Shaping a nanobody against an SRPBCC family protein

An arginine on a target loop offers a positive charge at one side of this site, beside a helix bearing small side chains and a neighboring strand. The target is an SRPBCC family protein from Microbacterium, possibly a single domain of it, and the binder is a nanobody. All structures and binding outcomes here are computational estimates, and none has been measured.

Target sequence: MNTYRAERDIQADPATVASIIVNIGELADWNPALIATRTNDRVAILDHPYSVSTRIPGRATLTYVQANADRIVWRLEAGGSVETGEWDLYPRGRETRVVHTMTHGGALFTLMQRAMAPVPTWRLDRLQQRAEARASSTGIS

Starting nanobody: QVQLQESGGGLVQPGGSLRLSCAASGSVSDIDRMGWYRQPPGKQREWVATIFRGGFMLYADSVKGRFAISRDNAKNTVYLQMNDLKPEDTAVYYCNARSRHSGSWGQGTQVTVSS

Predicted starting complex, target first:
């Protein structure tokens, strides 16, 4: 079992940041682990296995298993392996500190661990860009 | 098009309670989340609490444990129960609703916490 962690201060409120993380319909636009999702849902249904496409051949599902108390957790199943993705959101004035923890289990993800190590940082880079763009365009007025 | 009507503000002593209401009308099926922001005197508007379509709730650190957000889906109304109010909670409280492409704001309701 391999665990990878990254964190970032994002200049957006936690509601804006969380809205991007739970938007399963647009998740593939910023999560480099995904090629596509098969839904237009803008707020994921808890405990619902969404069909997704990844670079790993075969069927894959992504399920949000927790979304409360400043914490969002998903479970990605692909190729007989599993990822648990944790998102912890800490309000910090007008910013949010985001801690992303990615835990991998199963043989396929163990074989791919070098390729997976930078994924939390890549996710945070893209999440930050997306959240800060939305915070600027919505304005606080 | 979503219209928001806030109510429930007022003057209260420190330690007191108030419940704010925000009734939504119009295109309510498009709303992904609703929440509360506040603007203290002389300060910028700040985020307070949010409730998402699925029931997921978030709170600013300054209000955790004292404020509770809730939703009545039959009435398309979001509430903010504010307990143990402090002078620093004095602000105009604004309701906000967000859909995919746009957001709506209420007119604001004044909350004053003063002895």
């Amino acid at each position: 079992m391999n665990t990878y962690r990254a964190e970032r201060d994002i200049q957006a409120d936690p509601a804006t940041v969380a809205s991007i993380i739970v938007n399963i319909g647009e998740l593939a636009d910023w999560n480099p682990a995904l090629i596509a999702t098969r839904t237009n849902d803008r707020v994921a249904i808890l405990d619902h296995p969404y069909s997704v496409s990844t670079r790993i051949p075969g069927r894959a599902t992504l399920t949000y298993v927790q979304a409360n108390a400043d914490r969002i957790v998903w479970r990605l199943e692909a190729g007989g392996s599993v990822e648990t993705g944790e998102w912890d959101l800490y309000p910090r004035g007008r910013e949010t500190r985001v801690v992303h923890t990615m835990t991998h289990g199963g043989a396929l993800f163990t074989l791919m661990q070098r390729a997976m190590a930078p994924v939390p940082t890549w996710r945070l880079d893209r999440l930050q860009q997306r959240a800060e763009a939305r915070a600027s365009s919505t304005g606080i007025s | 098009q979503v219209q928001l009507q806030e109510s429930g503000g007022g003057l209260v002593q420190p330690g007191g309670s108030l419940r704010l209401s925000c009734a939504a009308s119009g295109s309510v099926s498009d709303i992904d989340r609703m929440g509360w922001y506040r603007q203290p005197p002389g300060k910028q508007r700040e985020w307070v609490a949010t409730i998402f379509r699925g029931g997921f709730m978030l709170y600013a650190d300054s209000v955790k444990g004292r404020f509770a957000i809730s939703r009545d889906n039959a009435k398309n109304t979001v509430y903010l129960q504010m307990n143990d109010l402090k002078p620093e909670d004095t602000a105009v409280y604004y309701c906000n609703a967000r859909s995919r492409h746009s957001g709506s704001w209420g007119q604001g309701t004044q909350v004053t916490v003063s002895s």

Residues are numbered sequentially along each chain, without an antibody numbering scheme. Every mutation is in the binder, and each variant is built on and compared with the best design so far.

What happens with D30->I + T50->Q + L58->V?

Prediction: The combination is computed to be strongly unfavorable. Originally, D30 in CDR1 makes a backbone hydrogen bond to target R42, while T50 and L58 in CDR2 rest against target A15 and P14. The variant cannot be placed reliably, so its contacts are unknown and no single mutation can be blamed.

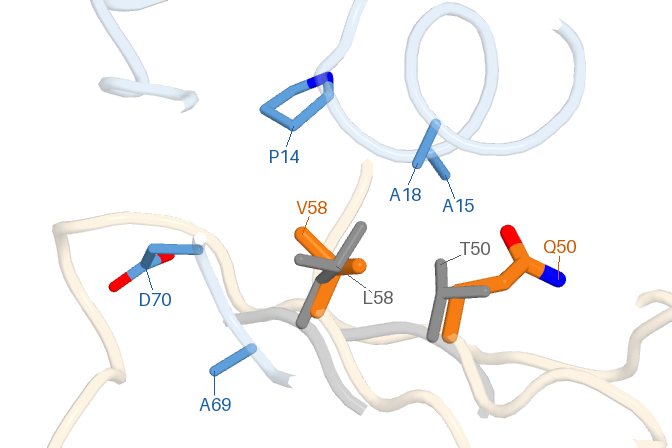
L58->V and T50->Q near target P14, A15 and D70, with old side chains gray, new ones orange and target residues blue. Dashes in these pictures mark polar contacts in a single prediction; some don't hold up in repeat predictions, and the text doesn't count them.

How does R98->V + R100->K in CDR3 fare?

Prediction: This pair is computed to be favorable and becomes the best design so far. Valine gives up the contact of R98 with target T138, lysine stays against target R42, and binder R33 leaves target S19. The contacts do not explain the gain, though shedding a positive charge may help near the target's arginine.

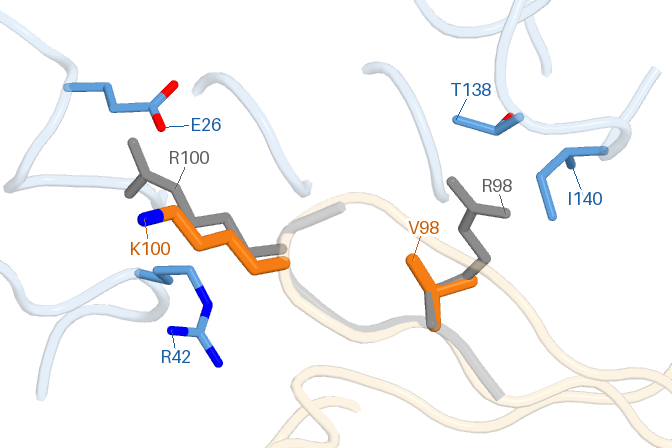
R100->K and R98->V with target E26, R42, T138 and I140.

What about D32->N + R53->I?

Prediction: A strongly unfavorable result is computed. In CDR1, D32 touches target V43 and forms a salt bridge with target R42, whereas neutral asparagine makes only a hydrogen bond to R42. Isoleucine keeps the contact of R53 with V43 and removes a like-charge pairing with R42, so the lost salt bridge is the likelier cause.

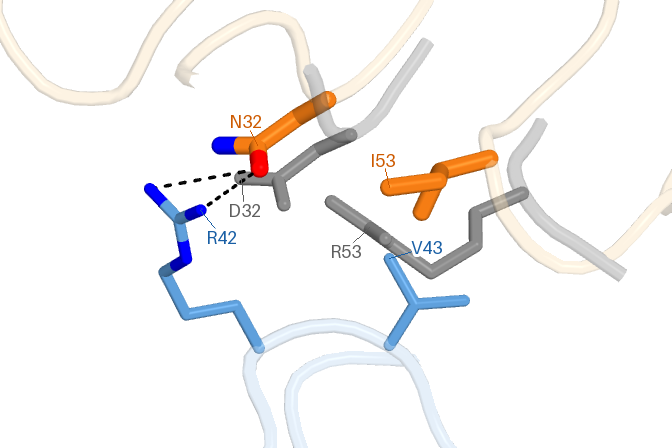
D32->N and R53->I beside target R42 and V43.

What does F52->R do in CDR2?

Prediction: It is computed to be highly unfavorable. F52 lies across target A18, S19, V22 and V43, and with arginine no dependable binding arrangement emerges. This largely nonpolar patch probably offers nothing to compensate for burying a charge.

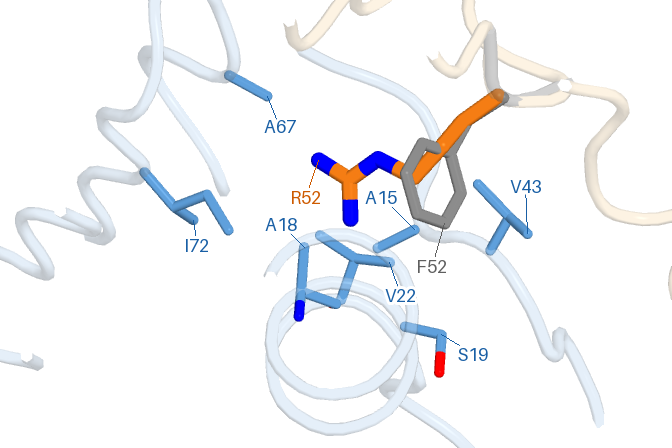
F52->R, laid onto the earlier design's pose, with target A18, S19, V22 and V43.

How does D30->R + F56->V compare?

Prediction: These mutations are computed to be very unfavorable together. Arginine preserves the backbone hydrogen bond from position 30 but brings positive charge toward target R42. In CDR2, F56 reaches target V22 and A67, while the shorter valine reaches only A67. Repulsion, thinner packing or both could be responsible.

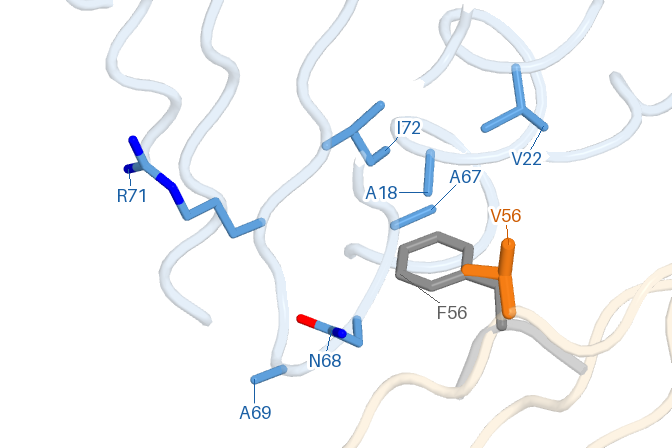
F56->V with target V22, A67, N68 and I72.

What follows from G54->N in CDR2?

Prediction: The mutation is computed to be favorable and is carried forward. Glycine has no lasting contact, but asparagine leans on target V43 and hydrogen bonds to the backbone of target A44. Binder R33 also returns to target S19. The new side chain appears to make use of a stretch of loop that glycine leaves free.

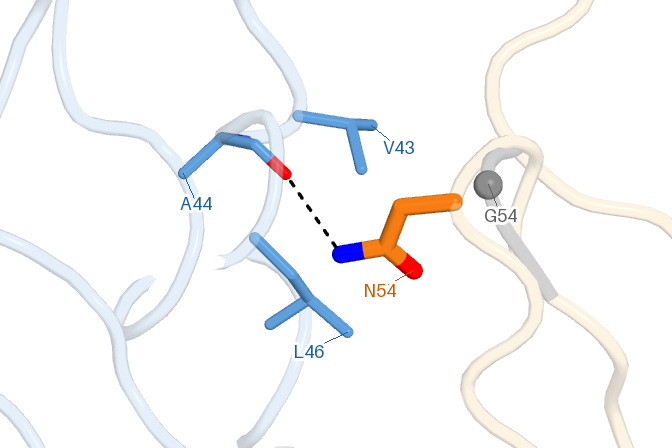
G54->N beside target V43, A44 and L46.

What is the effect of F56->L?

Prediction: The exchange is computed to be roughly neutral, so F56 stays. Leucine meets target A67, N68 and I72 just as phenylalanine does, although binder R33 loses target S19 and binder F52 loses target V43. Hydrophobic reach seems to matter more here than aromaticity.

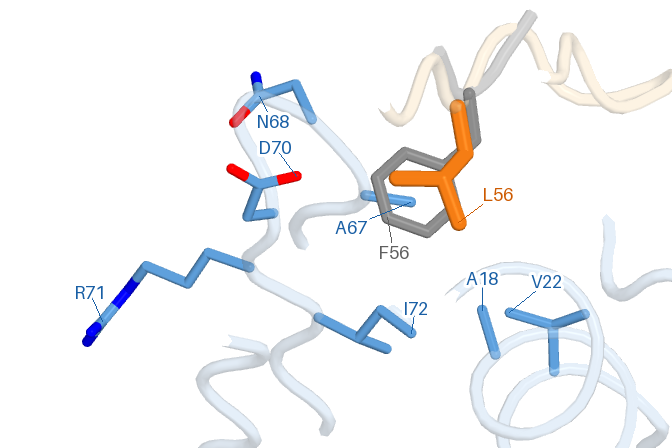
F56->L with target A67, N68 and I72.

And N54->R + L58->R?

Prediction: This variant is computed to be strongly unfavorable and has no trustworthy placement. It replaces both the asparagine bonded to target A44 and the leucine lying against target D70. Arginine might seem a natural partner for that aspartate, but the nonpolar surroundings may not accommodate it. The two effects cannot be separated.

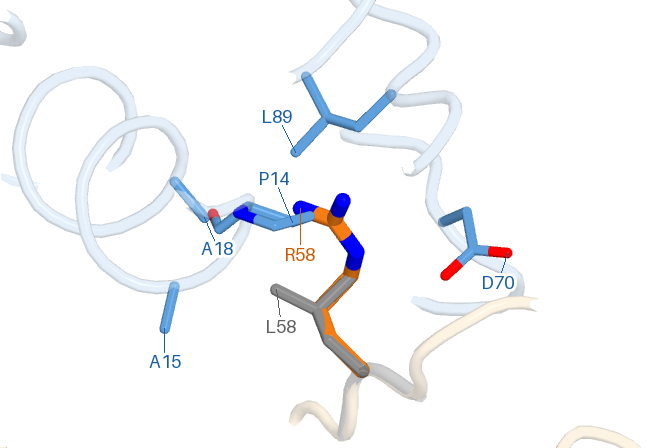
L58->R, laid onto the earlier design's pose, with target P14, D70 and L89.

Where does R53->S + M57->I + S102->E lead?

Prediction: The trio is computed to be favorable and becomes the best design so far. Serine only grazes target V43, but it removes the positive charge R53 held near target R42. Positions 57 and 102 make no stable contact before or after. In CDR3, H101 gains a hydrogen bond to target E26, while K100 now brings its own charge near R42. Reduced repulsion at position 53 is plausible, though no mutation is isolated.

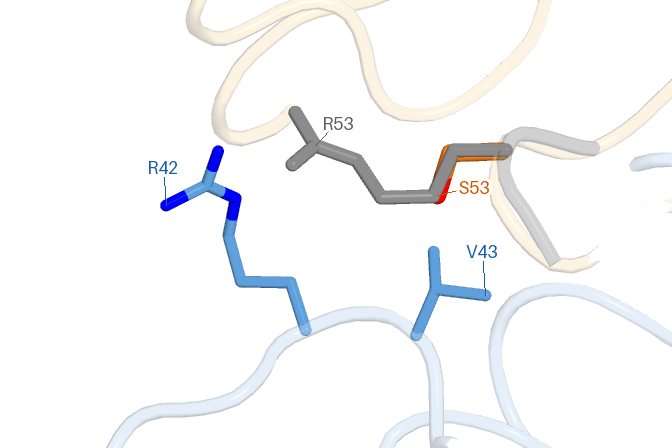
R53->S beside target R42 and V43.

What comes of D30->Q + D32->Y + K100->D?

Prediction: The computed effect is heavily unfavorable. Glutamine loses the backbone bond to target R42, and tyrosine touches target S19, R42 and V43 without the salt bridge of D32. Binder H101 also loses its bond to target E26. D100 turns a like-charge pairing with R42 into a new salt bridge, yet this apparently cannot offset the losses.

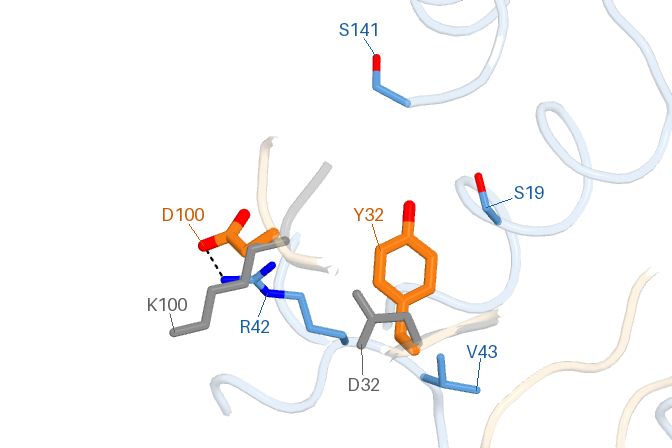
D32->Y and K100->D with target S19, R42 and V43.

How does R33->G in CDR1 turn out?

Prediction: It is computed to be unfavorable. Glycine abandons the contact with target S19, binder F52 slips off target V22 and V43, and binder H101 loses its bond to target E26. Earlier variants lost the S19 contact without penalty, so the cause may be a more flexible loop that unsettles its neighbors.

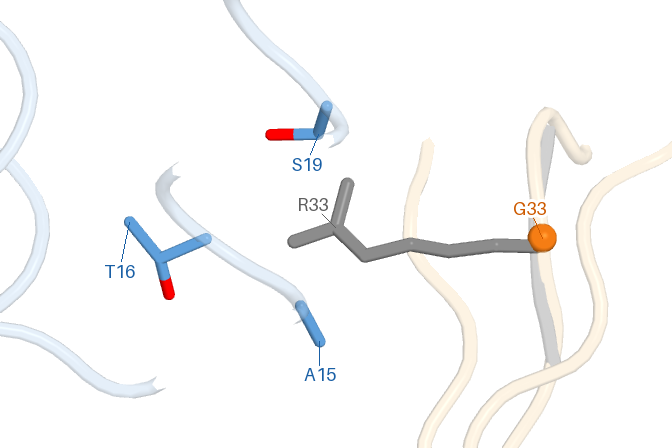
R33->G with target A15, T16 and S19.

What happens with F56->S + K100->V + H101->Q?

Prediction: Together they are computed to be strongly unfavorable. Serine hydrogen bonds to the backbone of target A67 but gives up target N68 and I72. Valine hardly reaches target R42, and glutamine only brushes target E26 and R134, both of which H101 bonds to. Contact thins in several places, and any of them may contribute.

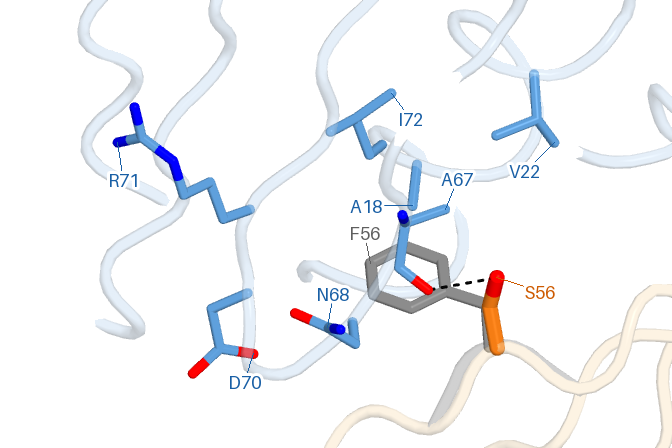
F56->S with target A67, N68 and I72.

What does F56->I do?

Prediction: This substitution is computed to be unfavorable. Isoleucine leaves target A67, N68 and I72 for target L46, and the links from binder R33 to target S19 and binder H101 to target E26 disappear. Leucine is the same size and was tolerated, which suggests that branching next to the backbone fits poorly here.

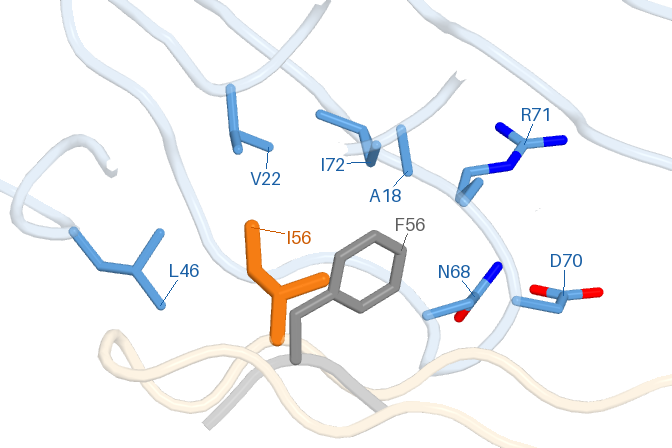
F56->I with target L46, N68 and I72.

How does N54->M + K100->Q + H101->E fare?

Prediction: The set is computed to be about neutral and is not kept. Methionine trades the hydrogen bond to target A44 for broader nonpolar contact with target V22, V43 and A67. Glutamine stays against target R42 without a like charge, and glutamate replaces the histidine's hydrogen bonds with a salt bridge to target R134. Gains and losses may cancel.

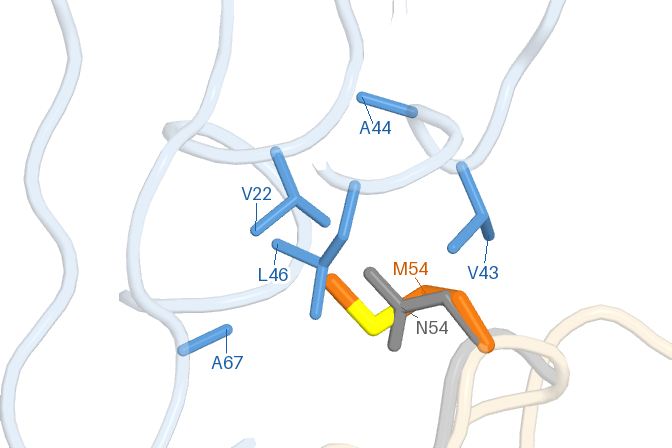
N54->M with target V22, V43, A44 and A67.

What about D32->F + S53->A + Y59->L?

Prediction: A markedly unfavorable outcome is computed. Phenylalanine touches target S19 and V43 but no longer engages target R42. Alanine drops a faint contact with V43, and position 59 shifts its light touch from target P91 to D70. Since those contacts are marginal, the missing salt bridge is again the main suspect.

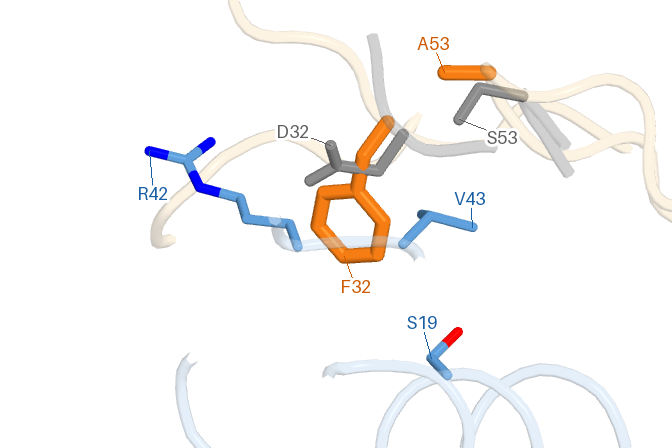
D32->F and S53->A with target S19, R42 and V43.

What follows from R33->Y + S53->D + F56->W?

Prediction: The variant is computed to be strongly unfavorable. Tyrosine keeps target S19, and aspartate skims target V43 as serine does. Tryptophan adds target A18, V22 and a bond to the backbone of target A67, but binder F52 loses target A15 and binder L58 loses target P14. The larger ring may displace its neighbors, though the other mutations could share the blame.

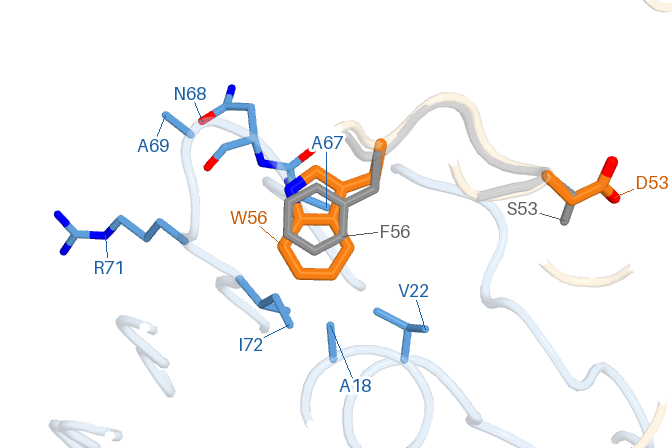
F56->W and S53->D, with target A18, V22, A67 and I72.

How does F52->L + F56->I compare?

Prediction: This pairing is computed to be unfavorable. F52 spans target A15, A18, S19, V22 and V43, of which leucine retains only V22. Isoleucine holds target A67 but loses N68 and I72. Nonpolar coverage shrinks, but because F56->I is also unfavorable alone, the cost of leucine is uncertain.

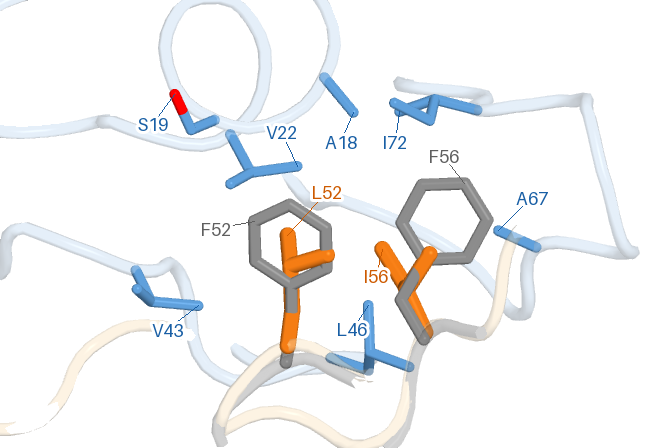
F56->I and F52->L with target S19, V22, A67 and I72.

What is the effect of F56->L + H101->D?

Prediction: The computed effect is essentially neutral, and the best design so far stands. Leucine keeps target A67 and I72 while losing N68. Aspartate forms a salt bridge with target R134 but sits near the like charge of target E26, where histidine could bond to both. Attraction and repulsion may balance.

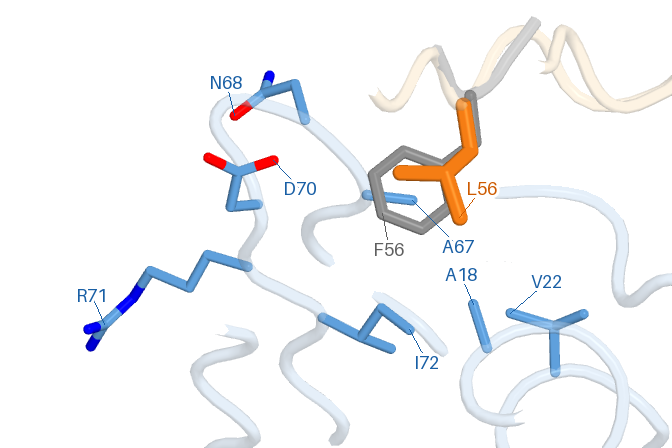
F56->L with target A67, N68 and I72.

The best design overall carries R53->S + G54->N + M57->I + R98->V + R100->K + S102->E. It is predicted to bind far better than the starting nanobody, with a confidently modelled interface.

Final nanobody: QVQLQESGGGLVQPGGSLRLSCAASGSVSDIDRMGWYRQPPGKQREWVATIFSNGFILYADSVKGRFAISRDNAKNTVYLQMNDLKPEDTAVYYCNAVSKHEGSWGQGTQVTVSS

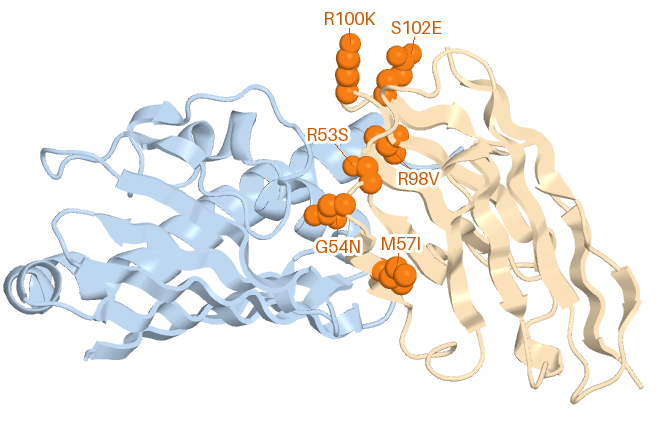
The whole final complex, with the target pale blue, the binder pale orange and side chains that differ from the start as orange spheres.

For this target, the predictions favor a hydrophobic CDR2 center flanked by polar anchors. Binder F52 covers the target helix from A15 to V22, position 56 takes phenylalanine or leucine against target A67 and I72, and L58 lies by target P14. At target R42, they favor keeping D32 for its salt bridge and D30 for its backbone bond, though both were changed only in combinations. Asparagine at binder position 54 engages the adjoining target loop, with a small serine beside it at 53.

Binder H101 reaches target E26 and R134, and acidic replacements are tolerated in combination. The untested framework adds Y37 against target D13, W47 against target P14 and A15, Q44 and R45 against target R94, and K64 against target D70. The predictions argue against arginine at binder position 52, glycine at 33 and isoleucine at 56, and less firmly against removing the charge at 32 or making 56 much smaller or larger.